Mutating a minibinder against a sponge TRAF5-like protein

The starting design is a 68-residue minibinder with a helix, two strands and a second helix. Its target is TNF receptor-associated factor 5-like from Dysidea avara, possibly just one domain of it. All structures here are computer models, and all effects on binding are predicted from them rather than measured.

Target sequence: MEQINTLMVVLHQTAGRTSHTSGAVSTISVAQWWTKLTGFNESKRDQIEWYSGPFCSHDNGYKMCLRVDPDGIVDGVGTHLSAFLYLMKGPHDDELTWPLRGKFEVKLLNQISDCEHRSVTVAYNDLTSDSAAGRVAVGDKSSRGRGHPLFISHKDLCMVTPTCQYLKDDCVFLQVSKLQT

Starting binder sequence: SILDLIEEVRRIIESGKIEKRDYRVRLRFRSKDGREVSYFPQFYIEDDPIILRSFLRELIRIYEEDLA

In silico complex, binder last:
Amino acid sequence: MEQINTLMVVLHQTAGRTSHTSGAVSTISVAQWWTKLTGFNESKRDQIEWYSGPFCSHDNGYKMCLRVDPDGIVDGVGTHLSAFLYLMKGPHDDELTWPLRGKFEVKLLNQISDCEHRSVTVAYNDLTSDSAAGRVAVGDKSSRGRGHPLFISHKDLCMVTPTCQYLKDDCVFLQVSKLQT
Amino acid sequence: SILDLIEEVRRIIESGKIEKRDYRVRLRFRSKDGREVSYFPQFYIEDDPIILRSFLRELIRIYEEDLA
């Protein structure tokens, strides 16, 4: 494992407001995580899934990771890239509410410009099974993921236009964001 | 300030010397509508600037829509 340097910067900035706000202040927590998938062509040919490193859904939140299947799974096999979120055992599980509820965005980045990204919403709601949304008791990951077998077709994934390219130099880039509920 | 962070990220991108690192940044600010926002970006800096450009765009969006 390469040496990883972590820099944590905390910035406080109040947007043109005085310090004398007296009412209850709504507080929201927004987290975004970026990752790079390399070796796309080999993983697709060998039908090998890829897992991201772990990340948190928000500050002191759920520990999660992203699974990507370059050649797809379930309904997407051989035609699509699939993407799923998994829960992991996390350091804050005793203080968190279970099962997980909320919405996440999984975004495939356009490598040419800051538009035409492809995204899907992954929702954890009353219809989500405990195997996907429940606290992880055995192992280090949930037994099931939550996501989309048909995230993006291979045709669209491999598209190259003057303004859009998702797969470049055998790499794709993904972002996971927790959406405000 | 968030403008200083924006400038620093832009300079890292422009330098062309992006070393592999795990950056964790936590921003706390009060938006124009009075809400306190805790923004927790998580990323690993790679050989190319795609992640940093995406992060830079988000910082600019926050400044323009929530702070300016």

The binder's second strand pairs backbone to backbone with target residues S26 to W34, while its first strand runs along the target's N-terminal segment. Its second helix covers target W34 and F173 and reaches Q111 and D114. Each mutant is made from the best design so far, called the template. Target residues are labelled as such, and all others are the binder's.

Which better describes the R57S mutant: a stronger predicted binder than the template, or a weaker one?

Result: A stronger one, and it becomes the template. On the second helix, R57 lies against target D114 and forms a salt bridge, which serine replaces with a hydrogen bond. A short side chain may satisfy this aspartate without the cost of immobilizing a flexible arginine.

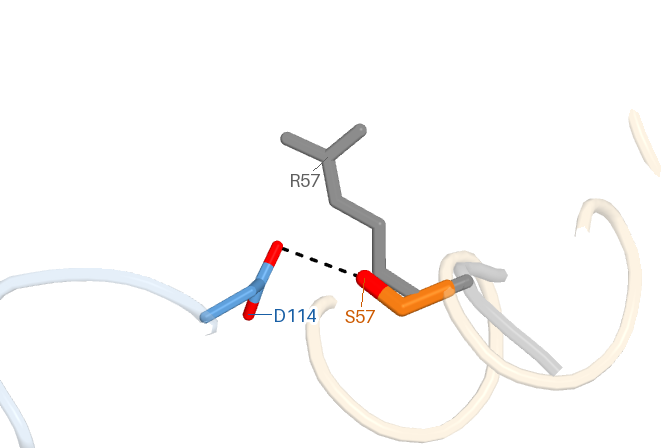
R57S beside target D114, with the old side chain gray, the new one orange and target residues blue. The close-ups each come from a single predicted structure, whose polar contacts are dashed; some don't hold up in repeat predictions, and the text doesn't count them.

Is the E36K, S38A mutant predicted to strengthen or weaken binding?

Result: To weaken it. Both second-strand positions lose their backbone hydrogen bonds, E36 to target S26 and I28, and S38 to target I28 and V30. The binder shifts and Y39 loses its contacts too. Disrupted strand pairing is the likely cause, though neither mutation can be singled out.

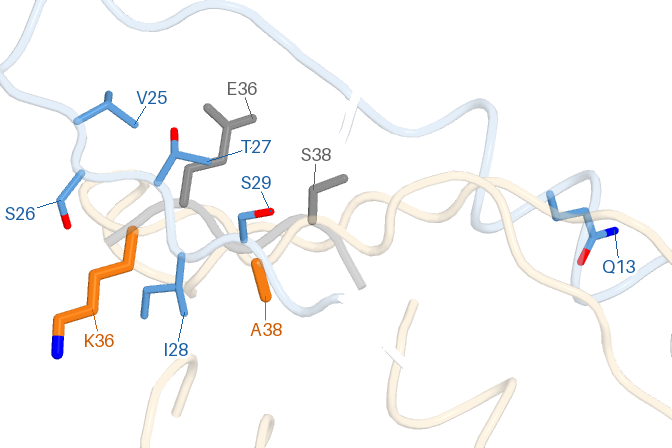
E36K and S38A with target residues V25 to S29.

Does R26M reduce the binder's predicted affinity?

Result: Yes, it reduces it. The first strand gives up its salt bridge to target D59. In the shifted complex, methionine rests against target M8 and D59, and its backbone bonds to target L7 and V9. These gains apparently do not make up for the charge pair.

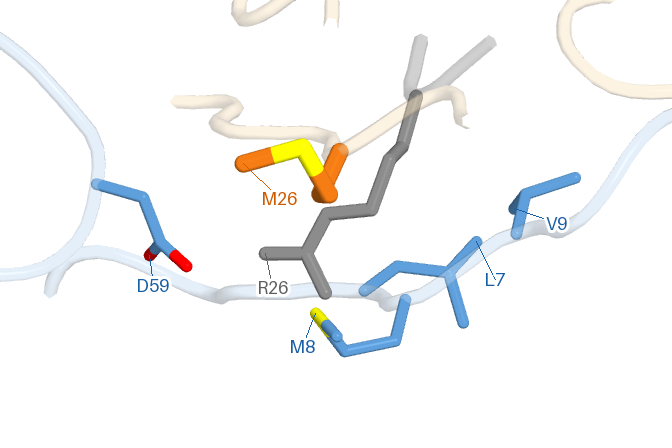
R26M with target L7, M8, V9 and D59.

Would the Y39L mutant be preferred over the template for engaging the target?

Result: No, the template is predicted to bind better. Y39, on the second strand, touches target V30 and Q32 and hydrogen-bonds to the latter. Leucine keeps only target V30, and the binder moves. Tyrosine's reach and hydroxyl probably suit this partly polar surface better.

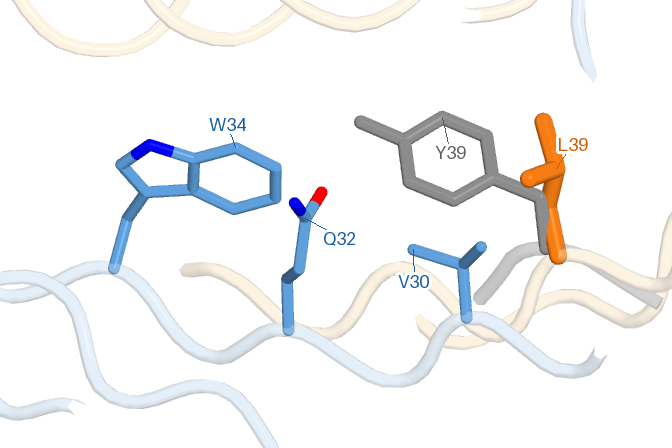
Y39L with target V30, Q32 and W34.

Is the R53L mutant modelled as a stronger binder than the template, or a weaker one?

Result: A far weaker one. R53, on the second helix, has no consistent target contact, yet with leucine the complex cannot be modelled reliably. The contacts do not explain this.

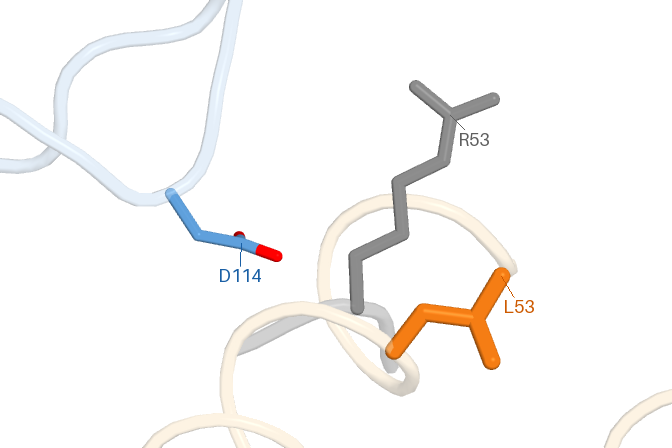
R53L overlaid on the template's complex, near target D114.

Is R35L predicted to strengthen or weaken binding?

Result: To weaken it. At the start of the second strand, arginine and leucine alike only graze target S26 and I28, so the contacts offer no reason. This peripheral site may prefer a side chain comfortable in water.

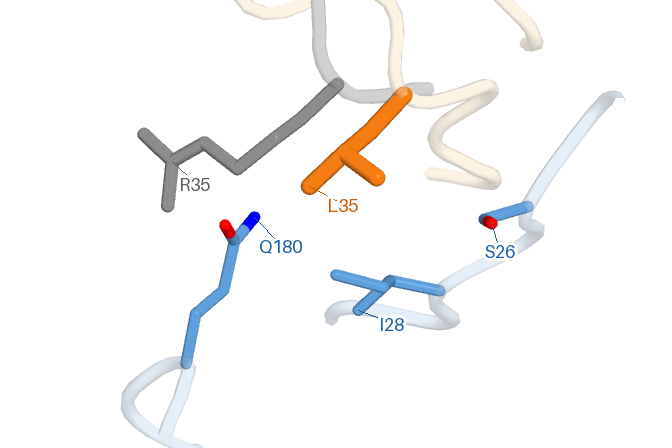
R35L with target S26, I28 and Q180.

Does the combination of R21Y and F40V reduce predicted affinity?

Result: Yes, it does. Loop residue R21 rests on target N5, whereas tyrosine finds no lasting partner. On the second strand, V40 keeps the backbone bonds to target V30 and Q32 and the contact with target A31, and adds target D59 as the binder shifts. The lost loop contact or the smaller side chain could be responsible.

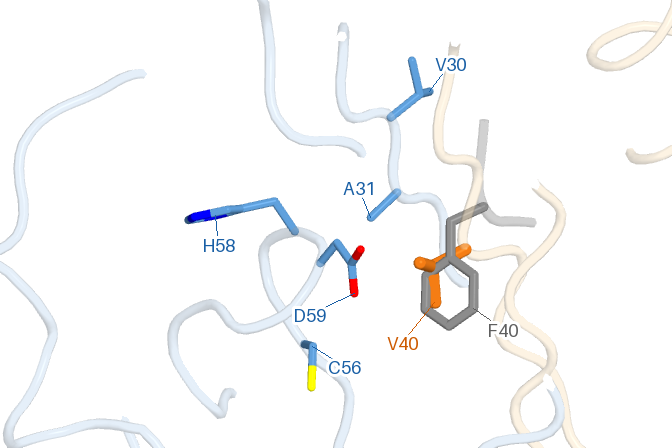
F40V with target V30, A31, C56, H58 and D59.

Would the V25L mutant be preferred over the template?

Result: Yes, it is predicted to bind better and takes over as template. V25, on the first strand, only brushes target V9, while leucine settles against target L11. The binder shifts, bringing Y23 onto target L11 and I12 onto target L7. The longer side chain plausibly fits this nonpolar stretch better.

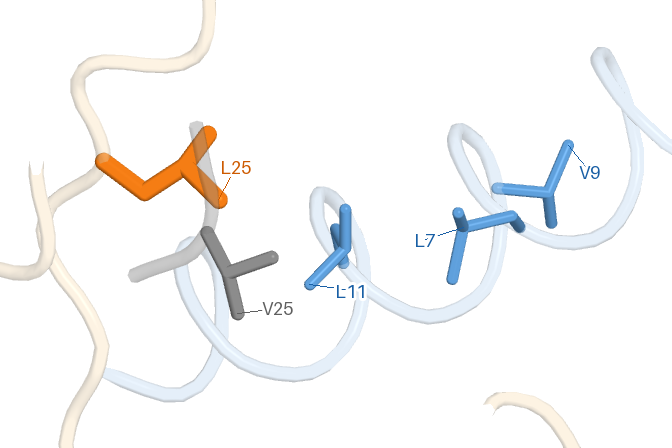
V25L with target L7, V9 and L11.

Which describes the E19S, E58D mutant: a stronger predicted binder or a weaker one?

Result: A weaker one. Loop residue E19 lies against target I4, which serine hardly reaches. On the second helix, D58 keeps glutamate's hydrogen bond to target Q32 and adds one to target Q175. Elsewhere, Y23 leaves target L11. Lost packing may outweigh the new bond, but the two mutations are not separated.

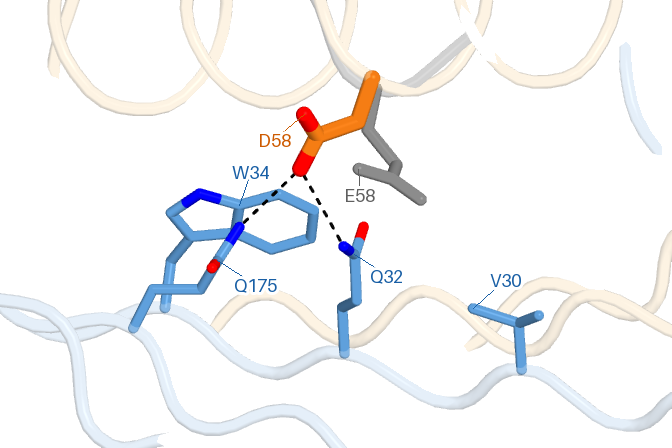
E58D with target V30, Q32, W34 and Q175.

Is the D4M, F55Y mutant predicted to strengthen or weaken binding?

Result: To weaken it greatly, with no dependable model of the complex. D4, on the first helix, only skims target V10, whereas F55, on the second, sits against target W34. Burying a hydroxyl there could be costly, although D4M may also contribute.

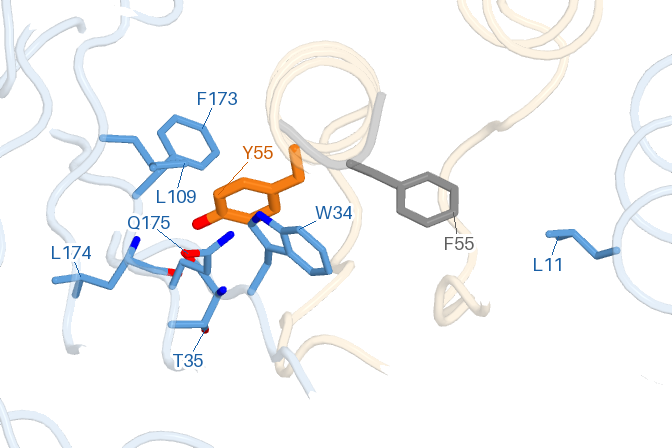
F55Y overlaid on the template's complex, with target residues including L11, W34 and F173.

Do D22P and D66Y together reduce predicted affinity?

Result: No, they raise it, and both enter the template. First-strand position 22 has no consistent target contact before or after. At the end of the second helix, tyrosine replaces aspartate against target I28, and R35 and V37 now meet that residue too. An aromatic ring should suit isoleucine better than a carboxylate does, though proline could also help by stiffening the backbone.

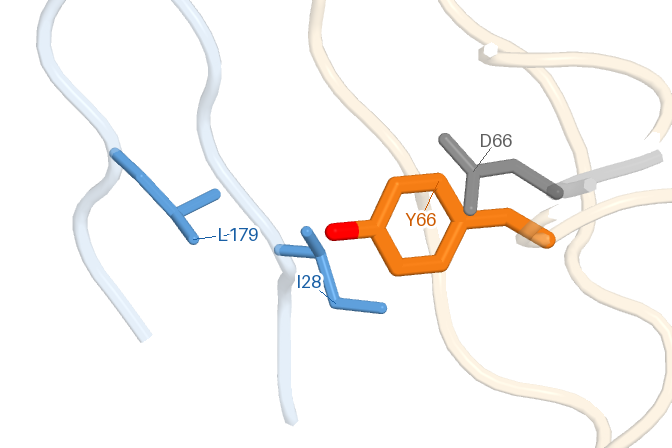
D66Y with target I28 and L179.

Would the I2F, D48F mutant be preferred over the template?

Result: No, the template is predicted to bind far better. I2, on the first helix, only grazes target T18, but loop residue D48 forms a salt bridge with target K36 and touches target F173. Neither phenylalanine holds a contact. The binder shifts and D47 takes over the salt bridge, while I50 leaves target Q111. Losing D48 is a plausible cause, but it is not tested alone.

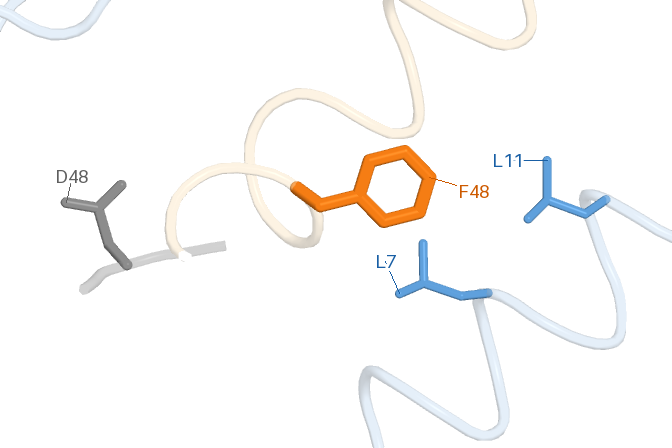
D48F with target L7 and L11, the template overlaid on the mutant's complex.

Is the Y66K mutant expected to be a stronger binder than the template, or a weaker one?

Result: A much weaker one. Lysine scarcely reaches target I28, where tyrosine sits snugly. As the binder shifts, R35 and V37 also leave target I28, and R26 leaves target D59. This supports the idea that the site prefers a ring to either charge.

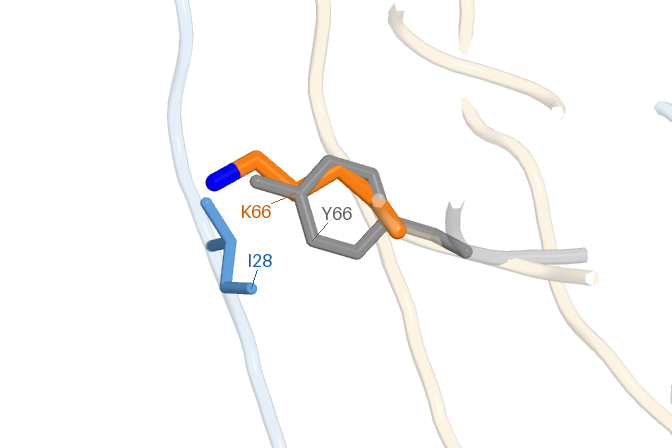
Y66K with target I28, the template overlaid on the mutant's complex.

Is R53L, made in the present template, predicted to strengthen or weaken binding?

Result: To weaken it greatly, again leaving no trustworthy complex. R53 now makes glancing contact with target Q111, too little to explain the loss. The repeat suggests that this position needs arginine's polarity or charge.

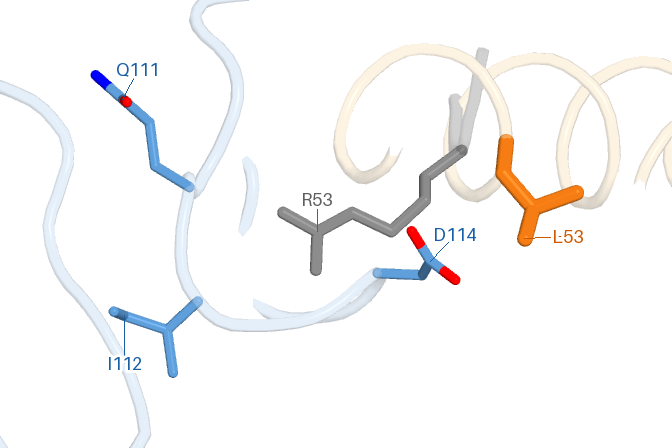
R53L overlaid on the template's complex, with target Q111, I112 and D114.

Does S38D reduce predicted affinity?

Result: Yes, it reduces it. Aspartate keeps the backbone bonds to target I28 and V30 and adds contact with target T27, but R26 leaves target D59 and E58 leaves target W34. A charge without a partner may sit poorly beside the paired strands.

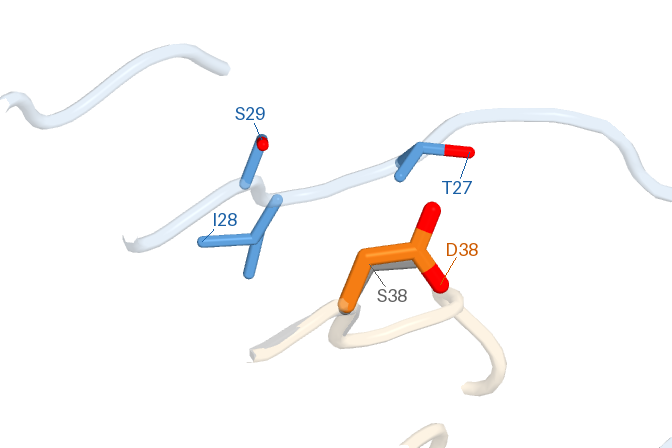
S38D with target T27, I28 and S29.

Would the L5F, D33E mutant be preferred over the template?

Result: No, the template has the better predicted binding. L5, on the first helix, touches target L11 and T14, and phenylalanine keeps only the former. Loop position 33 has no stable target contact either way. The binder shifts, taking R35 and V37 off target I28. The ring's bulk may be the cause, though D33E cannot be excluded.

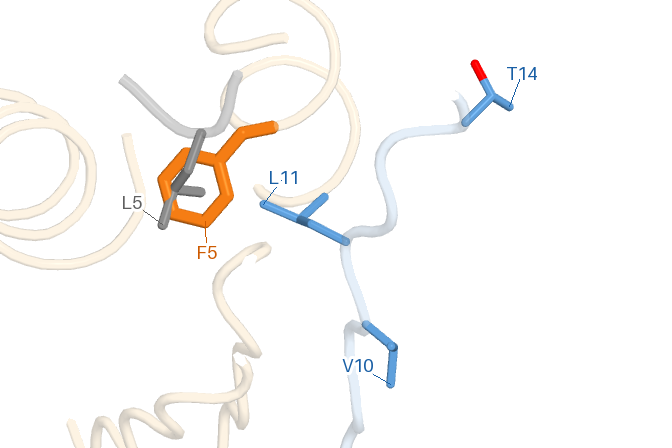
L5F with target V10, L11 and T14.

Which describes the P41F, I45V mutant: a stronger predicted binder or a weaker one?

Result: A stronger one, and both mutations are kept. On the second strand, P41 touches target W34, while phenylalanine spans target Q32 and W34. Loop position 45 stays out of regular contact. The binder shifts and Y39 lets go of target Q32, so that hydrogen bond appears dispensable here. Broader aromatic packing is the likely gain, although I45V may contribute.

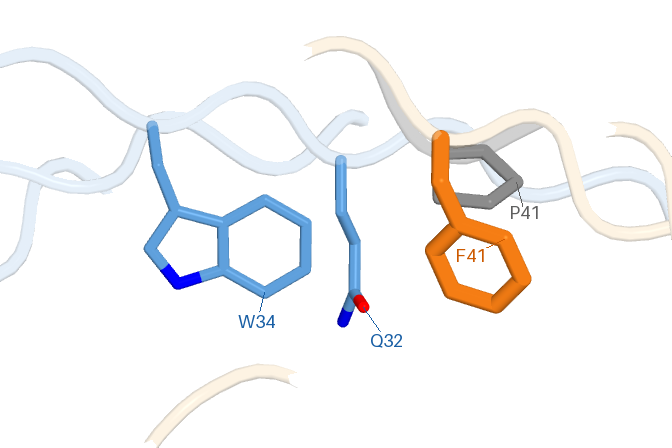
P41F with target Q32 and W34.

This mutant is the best design overall, carrying D22P, V25L, P41F, I45V, R57S and D66Y. Its interface is modelled with confidence, and it is predicted to bind far better than the start.

Final binder sequence: SILDLIEEVRRIIESGKIEKRPYRLRLRFRSKDGREVSYFFQFYVEDDPIILRSFLSELIRIYEEYLA

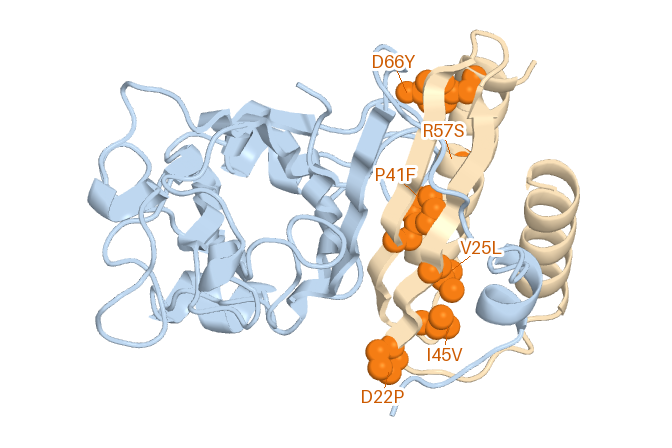
The final complex, with the target pale blue, the binder pale orange and side chains that differ from the start as orange spheres.

For this target, the predictions favor a binder strand paired with target S26 to W34 through positions 36, 38, 40 and 42. Nonpolar side chains surround it: F41, F43, I51 and F55 on target W34, I50 and I51 on target F173, and V37 and Y66 on target I28. They also favor leucine at 25, and the leucines at 5 and 27 cover target L11.

At the edges, the favored designs have polar partners: R26 for target D59, D48 for target K36, R53 for the backbone of target Q111, and a short serine at 57 for target D114. The predictions argue against leucine at 35, 39 or 53, methionine at 26, aspartate at 38 and lysine at 66. They also caution against aromatic substitutions at 5, 48 and 55, though each is tested only alongside another mutation.